# Side-chain replacements in a nanobody against a PadR family regulator

The starting design is a 121-residue nanobody that sits against a helical surface of its target, a PadR family transcriptional regulator from an unclassified Curtobacterium.

Target sequence: MDAIQRVTRPTASVLETMLGHRQPMWGLRLAKETSLAPATVYSLLARLERAGVVASSWEEETERPGPRRRLYELTQDGAIVAAAAVRAYAAKGTRAPRAAGLAGRTQ

Starting nanobody: QVQLQESGGGLVQAGGSLRLSCAASGTIDQILTMGWYRQAPGKEREFVAAITLLGNTKYADSVKGRFTISRDNAKNTVYLQMNSLKPEDTAVYYCAVLPLLLRTAENVDYWGQGTQVTVSS

Structure prediction before any mutation:
């Protein structure tokens, strides 16, 4: 399980959203909930999956017509890594300007 | 290991306002998700509001538009501003820390002692 060394706001948003949901989610729902472009979310999910933070599976039986959706969830170890990444991102945003360290301005 | 200390409860007339606070101690890590539950006499404890570390909020339908949850991440403190209070809001309000691994449990990780809110008509 690779640690996420540098966390961007889109990555932190996706990870926090996944931490707050009990069920696997399809990528377009994740894009809607994070207000990120779908392409950004799918790129993040692909990187997170290669790092072992996220796993994907296909929908099982569904009454909804149409093709099965690919569902994403944090792995068990990935949830620990994601929590650490979200905390690291939040710490950058809450540091006082007088403190030594990372700049507090982010976008 | 985490201790939660609520404050701000009390007696208020219908239409009034109260602000609850809850400070978390006993950990150096920022708490990912904090929230409020309430329990009226003879009823089950119910969800009121939650806020994540990055500021995303969720509210029970019964309190939307009247209650506002906020937090101060530097202090690990969560607040509940309760406006337009109704007698049916009368309950013990509990501060809560929601679990890190949500898919493995529905239970709250830590509860506060609770603070009484009483709304008279």
């Amino acid at each position: 399980m690779d640690a996420i060394q540098r966390v961007t706001r889109p990555t932190a948003s996706v990870l926090e959203t996944m931490l707050g949901h009990r069920q696997p989610m399809w990528g377009l729902r994740l894009a809607k909930e994070t207000s990120l472009a779908p392409a950004t979310v799918y790129s993040l999910l692909a990187r997170l999956e290669r790092a072992g933070v996220v796993a994907s599976s296909w929908e099982e039986e569904t009454e909804r017509p149409g093709p099965r959706r690919r569902l994403y969830e944090l792995t068990q170890d990935g949830a620990i890594v994601a929590a650490a990444a979200v905390r690291a991102y939040a710490a950058k945003g809450t540091r006082a300007p007088r403190a030594a360290g990372l700049a507090g301005r982010t976008q | 290991q985490v201790q939660l200390q609520e404050s701000g409860g009390g007696l208020v007339q219908a239409g009034g306002s109260l602000r609850l606070s809850c400070a978390a101690s006993g950990t150096i890590d920022q708490i990912l998700t904090m929230g409020w539950y309430r329990q009226a006499p003879g009823k089950e404890r119910e969800f009121v509001a939650a806020i994540t570390l990055l500021g995303n909020t969720k509210y029970a339908d019964s309190v939307k538009g009247r209650f506002t949850i906020s937090r101060d991440n530097a202090k690990n403190t969560v607040y509940l501003q309760m406006n337009s209070l109704k007698p049916e809001d009368t309950a013990v309000y509990y501060c809560a820390v929601l679990p890190l691994l949500l898919r493995t449990a529905e239970n709250v990780d830590y509860w506060g002692q609770g603070t009484q809110v009483t709304v008279s008509s």

All structures and effects on binding described here come from computation, not experiment. Residues are numbered sequentially along each chain, without an antibody numbering scheme.

The binder's CDR2 loop gathers around target E16, hydrogen bonding to it through T52, N56 and the backbones of L53 and L54. These leucines also provide nonpolar contact: L53 lies against target V86, R87 and A90, and L54 against target A12, E16, V86 and Y89. In CDR1, D29 and L32 rest on target R87, which hydrogen bonds to the backbone of binder Q30. Target A83 is covered by binder L32 and, from CDR3, L100.

Each mutant is made from the best design so far, the incumbent, and compared with it. All replacements are in the binder.

## 1. L101I and R103S

The CDR3 replacements L101I and R103S together weaken predicted binding. Isoleucine grazes target A79 much as leucine does, and neither residue at binder position 103 keeps hold of the target. The binder shifts, but these contacts do not explain the loss.

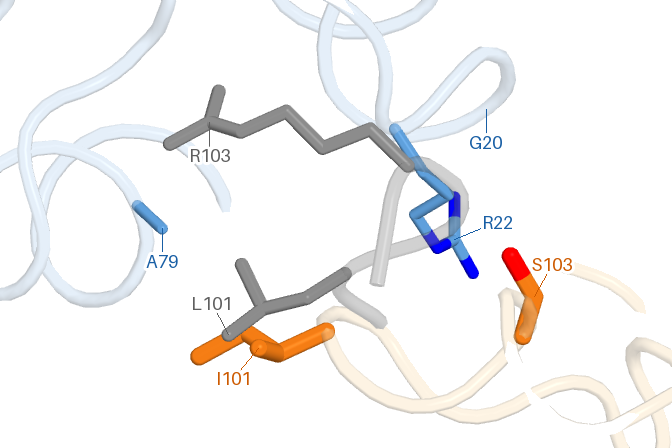
L101I and R103S near target G20, R22 and A79, with old side chains in gray, new ones in orange and target residues in blue. In every panel, a dashed line is a polar contact in that particular model; some don't hold up in repeat predictions, and the text doesn't count them.

## 2. Q30F

Q30F, in CDR1, is expected to hurt binding of the starting design. The glutamine's backbone hydrogen bonds to target R87, whereas the mutant cannot be placed reliably on the target. Phenylalanine could in principle make the same backbone bond, so the cause is unclear.

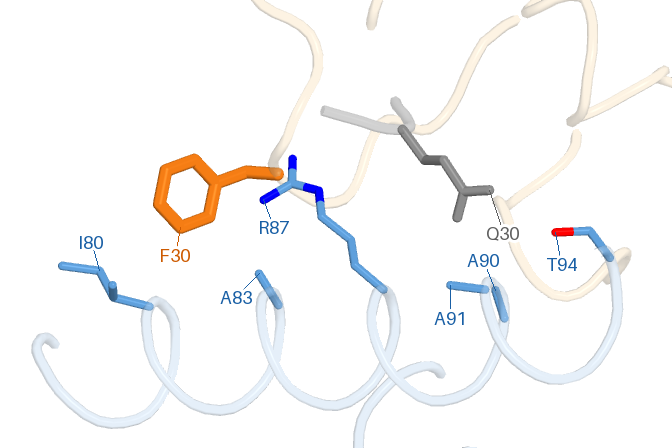
Q30F laid onto the earlier pose, near target I80, A83, R87 and A90.

## 3. L100F and L102F

With L100F and L102F in CDR3, predicted affinity decreases. In the incumbent, L100 rests on target A83 and L102 brushes target L19 and R22. The mutant's placement is uncertain. The larger, rigid rings may fit poorly here, although neither can be singled out.

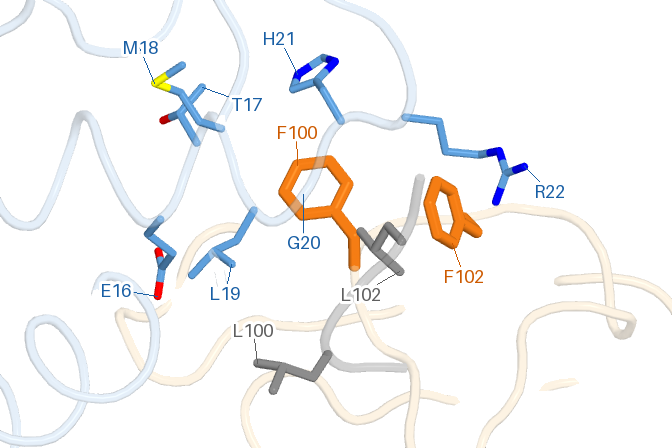
L100F and L102F laid onto the earlier pose, beside the target stretch from E16 to R22.

## 4. D29E and E106L

Pairing D29E in CDR1 with E106L in CDR3 gives weaker predicted binding. Binder D29 lies against target R87, while E106 has no lasting partner on the target. One replacement lengthens an acidic side chain and the other removes a charge, but no dependable structure emerges to show which matters.

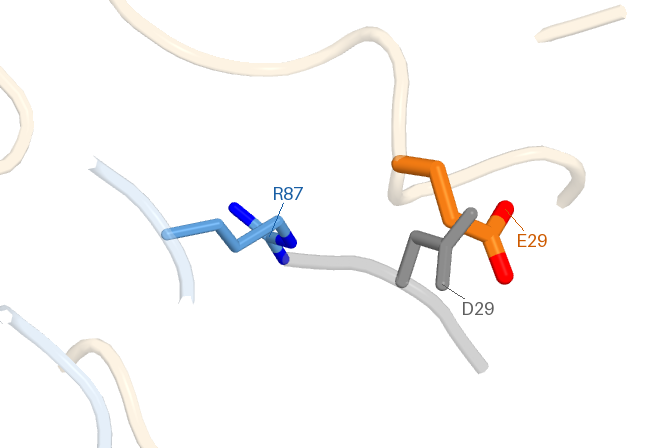
D29E beside target R87.

## 5. N56R

The CDR2 replacement N56R lowers predicted affinity. The asparagine's hydrogen bond to target E16 becomes a salt bridge, and the arginine also hydrogen bonds to target T17. These contacts look favorable, so they leave the result unexplained. Ordering and partly desolvating a long, charged side chain may cost more than they return.

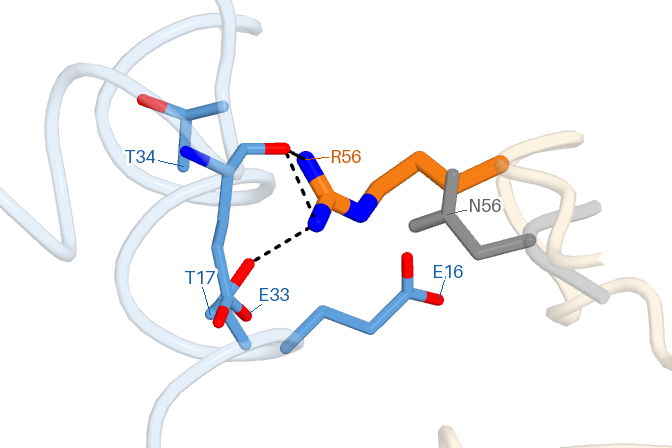
N56R with target E16, T17, E33 and T34.

## 6. D29Y

Predicted binding is weaker with D29Y in CDR1. Aspartate leans on target R87, but tyrosine finds no stable contact. That arginine instead bonds to binder N76 and the backbone of I31, and comes close to binder R71. Repulsion between the arginines may offset the new bonds.

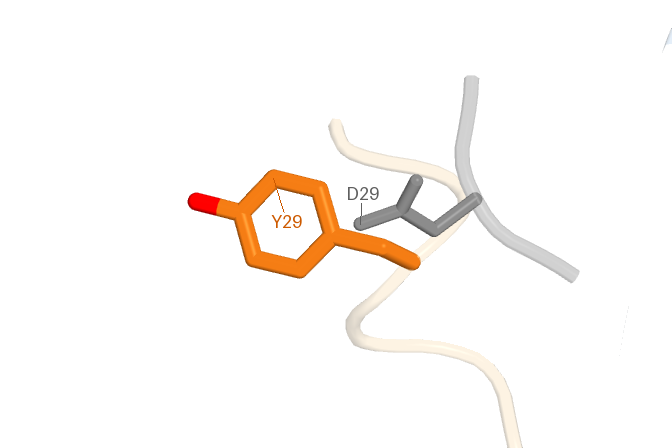
D29Y, with the old binder laid onto the new pose and no target residue close enough to draw.

## 7. D109V

D109V, in CDR3, increases predicted affinity, and this mutant becomes the incumbent. Neither side chain engages the target steadily, so the effect appears indirect, perhaps through a change in how the loop sits once the charge is removed.

As the pose shifts, salt bridges form between binder D29 and target R87 and between binder K58 and target E33. Binder L102 settles on target A83, while binder L53 leaves target V86 and R87. A residue outside the interface can thus alter contacts across it.

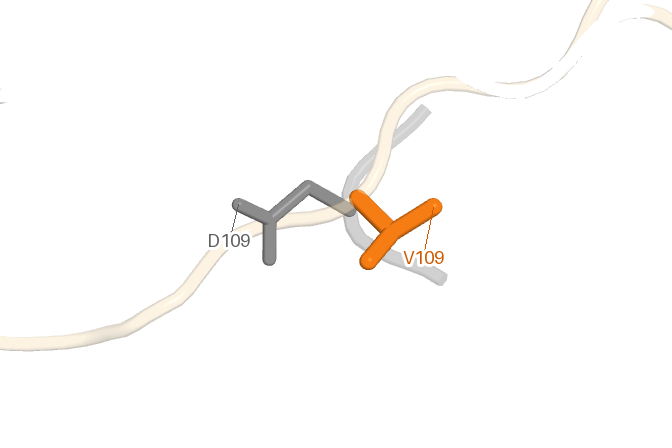
D109V, with the old binder laid onto the new pose and no target residue within drawing range.

## 8. N107H

Introducing N107H into CDR3 is expected to hurt. In the incumbent, N107 hydrogen bonds to the backbone of target L19 and both bonds to and lies against target R22. Histidine retains only the R22 contacts, and the shifted binder loses its K58 bridge to target E33 and its L102 contact with target A83. The compact amide probably meets the target backbone better than a ring can.

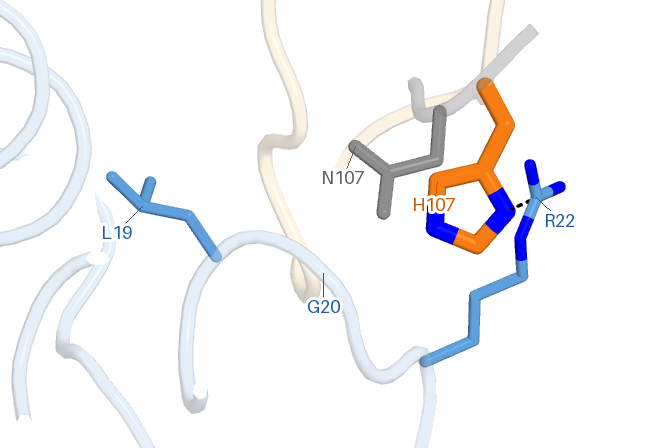
N107H beside target L19, G20 and R22.

## 9. L32Y and L101I

Combining L32Y in CDR1 with L101I in CDR3 makes predicted binding much weaker. Position 32 loses its packing against target L19, and position 101 its light touch on target A83. The binder moves so that its I31 meets target A83, V86 and R87, while giving up the D29 salt bridge and the packing of L100 and N107. The new contacts apparently fail to compensate, and either replacement could be responsible.

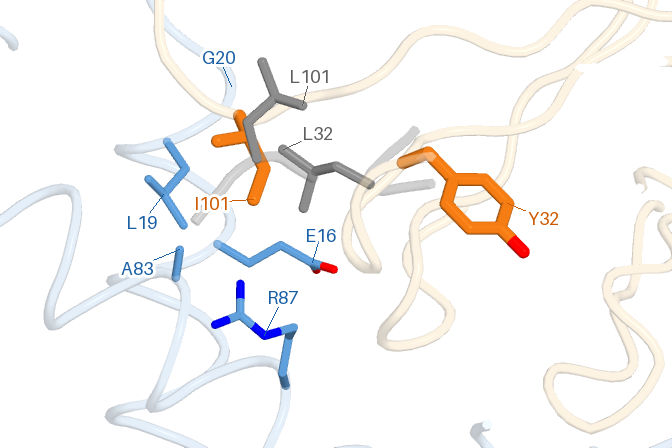
L32Y and L101I with target E16, L19, G20, A83 and R87.

## 10. L53A and L54V

Shortening the CDR2 leucines through L53A and L54V decreases predicted affinity. The mutant adopts a different pose but preserves the backbone hydrogen bonds to target R9 and E16. Valine still contacts target A12, E16 and Y89 and adds S13, yet neither position now reaches target A90. This suggests that nonpolar reach matters even when the backbone bonds survive.

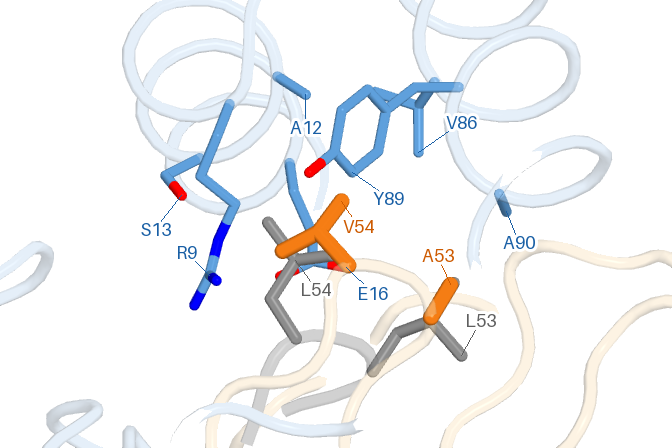
L53A and L54V among target A12, S13, E16, Y89 and A90.

## 11. N56D and L102F

The mutant carrying N56D in CDR2 and L102F in CDR3 is predicted to bind more weakly. Where N56 only skims target S13 and E16, aspartate forms a salt bridge with target R9 but puts negative charge beside E16. Phenylalanine covers target A83 and R87, as leucine does. Charge repulsion is a plausible cause, though it is not tested separately.

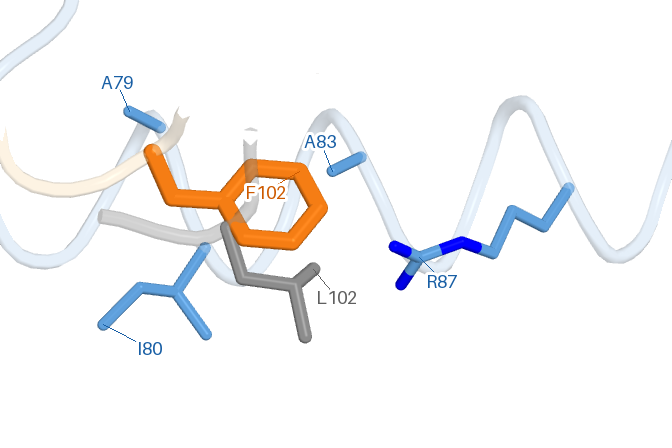
L102F near target A79, I80, A83 and R87, with the old binder laid onto the new pose.

## 12. L54W and N107Q

With L54W in CDR2 and N107Q in CDR3, predicted affinity falls sharply. Binder L54 normally nestles among target A12, E16, Y89 and A90, and binder N107 bonds to target L19 and R22. The mutant has no trustworthy pose. Tryptophan may be too bulky for its site, the longer glutamine may misplace its amide, or both.

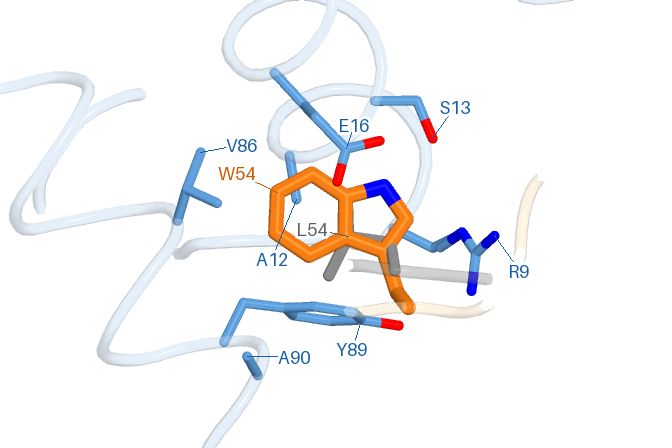
L54W laid onto the earlier pose, among target A12, E16, V86, Y89 and A90.

## 13. L53M and R103Y

Together, L53M in CDR2 and R103Y in CDR3 are expected to hurt greatly. The incumbent's L53 contacts target A90 and bonds through its backbone to target E16, while its R103 hardly reaches target I80. How the mutant sits is unresolved, so the contacts cannot account for so large a loss.

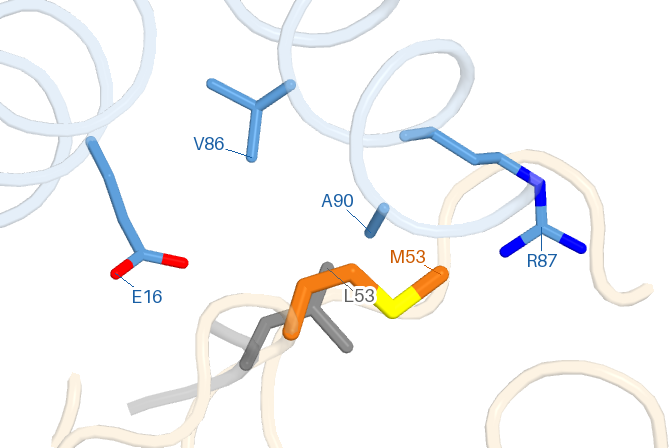
L53M with target E16, V86, R87 and A90.

## 14. Q30N and L54D

Q30N in CDR1 and L54D in CDR2 leave predicted binding far weaker. Binder Q30 has only glancing contact with target R87 and A90, whereas L54 fills a largely nonpolar site beside target E16. No reliable arrangement is found for the mutant. Burying an aspartate next to a glutamate is a likely penalty, although Q30N may contribute.

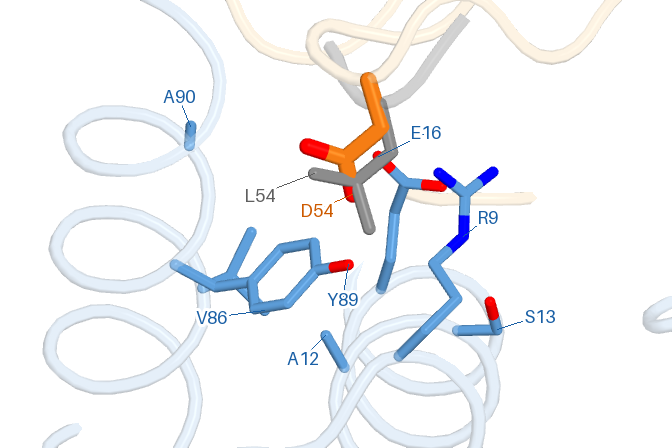
L54D laid onto the earlier pose, near target R9, A12, E16, Y89 and A90.

## 15. P99T and T104R

Predicted binding is stronger with P99T and T104R in CDR3, and both join D109V in the incumbent. T104 only brushes target R22 and I80, whereas R104 makes a backbone hydrogen bond to target Q76. Position 99 has no steady target contact in either form.

In the shifted pose, binder L102 gains target I80, and binder L53 trades target A90 for V86 and R87. The salt bridges from binder D29 and K58 disappear, so improvement does not require keeping them. Removing proline may let the loop settle differently, but the credit belongs to the pair.

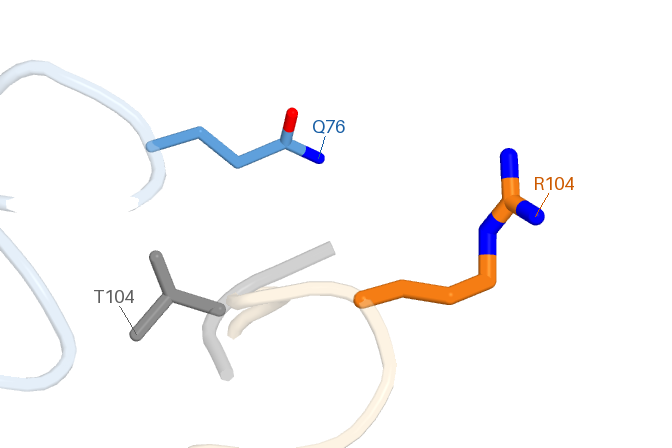
T104R beside target Q76, with the old binder laid onto the new pose.

## 16. L54P

L54P, in CDR2, causes a large decrease in predicted affinity. Leucine contacts target A12, E16, V86, Y89 and A90, and its backbone hydrogen bonds to E16. The mutant cannot be positioned with confidence. Proline lacks a backbone amide hydrogen and has little reach, so it probably compromises bonding and packing alike.

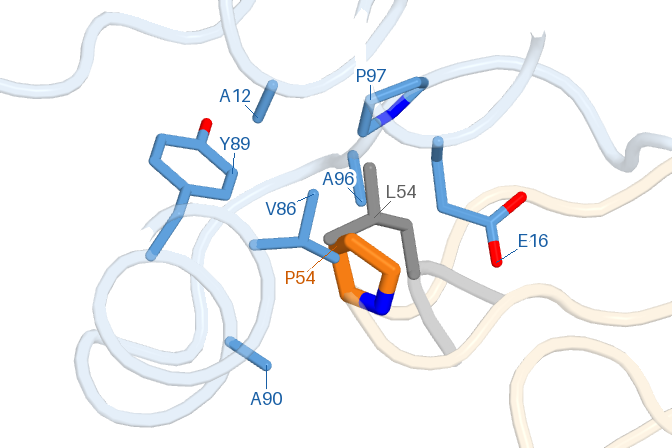
L54P with target A12, E16, V86, Y89 and A90.

## 17. L32I and A105G

When L32I in CDR1 accompanies A105G in CDR3, predicted binding is much weaker. Isoleucine sits more firmly on target L19, but glycine loses the alanine's packing against target Q76 and I80 and its backbone bond to target R22. As the binder shifts, its D29 backbone gains a bond to target R87, while L102 leaves target I80, and R104 and N107 lose their bonds to target Q76 and R22, respectively. The losses cluster in CDR3, suggesting, without proving, that glycine loosens this loop.

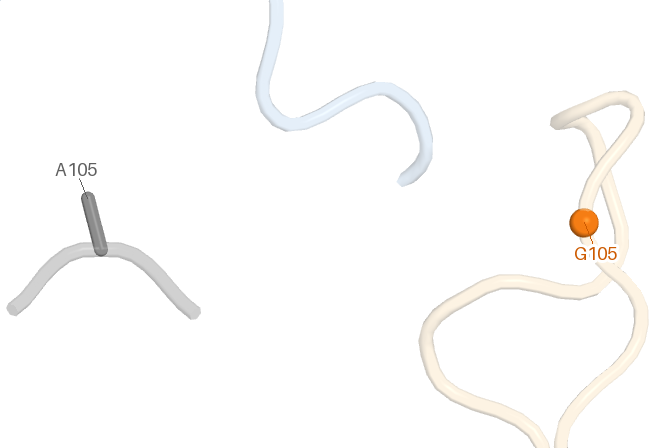
A105G, with the old binder laid onto the new pose and no target residue near enough to show.

## 18. N107R

The CDR3 replacement N107R is expected to hurt severely. Arginine keeps none of the asparagine's contacts with target L19 and R22. The displaced binder gains a D29 backbone bond to target R87, but loses the backbone bonds of R104 and A105 and the contact between L54 and target A90. As with histidine, a larger side chain seems ill suited here, and target R22 may also repel the added charge.

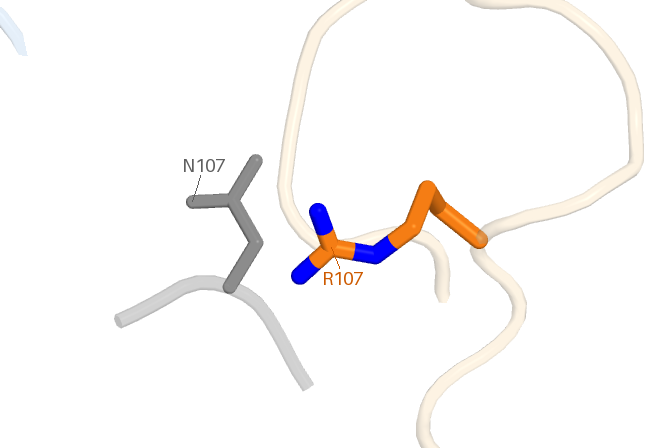
N107R, with the old binder laid onto the new pose and the target too distant to draw.

## 19. Q30F and L32I

Making Q30F and L32I together in CDR1 increases predicted affinity, and both are retained. Glutamine contacts target A83 and R87 and hydrogen bonds to the latter; phenylalanine gives up that bond but spreads across target L19, A83, V86 and R87. Isoleucine firms up the contact with target L19. Binder D29 gains a backbone bond to target R87, and binder L53 exchanges target R87 for A90.

Fuller coverage of this nonpolar patch plausibly explains the gain. Q30F alone weakens predicted binding in mutant 2, so its value may depend on I32, on the intervening CDR3 replacements, or on both.

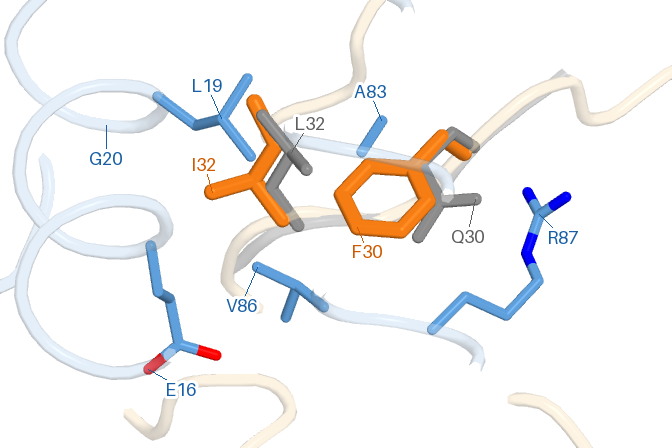
Q30F and L32I with target L19, A83, V86 and R87.

## The resulting design

Mutant 19 is the best design overall, carrying Q30F, L32I, P99T, T104R and D109V. Its predicted binding is far stronger than that of the starting design, and its interface is modelled with confidence.

Final nanobody: QVQLQESGGGLVQAGGSLRLSCAASGTIDFIITMGWYRQAPGKEREFVAAITLLGNTKYADSVKGRFTISRDNAKNTVYLQMNSLKPEDTAVYYCAVLTLLLRRAENVVYWGQGTQVTVSS

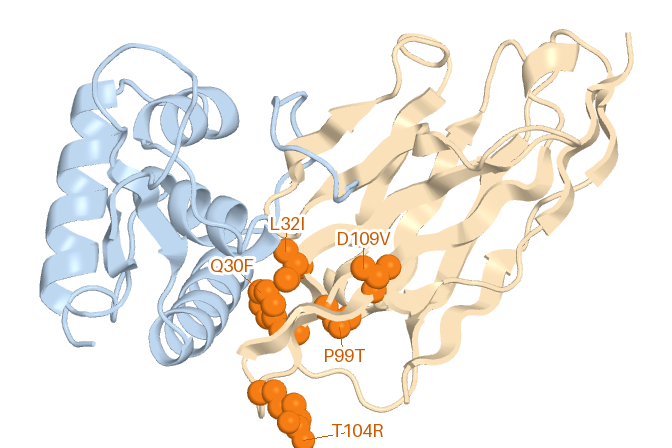
The whole final complex, with the target in pale blue, the binder in pale orange and side chains that differ from the start as orange spheres.

## What the target wants from a binder

Around target E16, the predictions favor a CDR2 that offers hydrogen bonds from T52 and the backbones of positions 53 and 54. Leucines at those positions cover target A12, V86, Y89 and A90 between them. The neighboring patch of target L19, A83, V86 and R87 suits an aromatic residue at binder position 30 with a branched aliphatic one at 32, at least alongside the final CDR3. Aspartate remains the preferred residue at binder position 29, beside target R87.

In CDR3, the predictions favor leucine at 102 against target I80, a small alanine at 105 against target Q76 and I80, and the short amide of N107 at target L19 and R22. They also favor V109, which appears to act indirectly, and the pairing of T99 with R104, whose backbone bonds to target Q76.

The clearest things to avoid are proline at binder position 54 and arginine at 107. Enlarging or charging position 54, shortening the CDR2 leucines, and introducing methionine at 53, tyrosine at 32 or glycine at 105 are also disfavored, though the evidence comes from paired replacements. Finally, an added salt bridge is no assurance of improvement: both mutants with a charge at binder position 56 form one, and both have weaker predicted binding.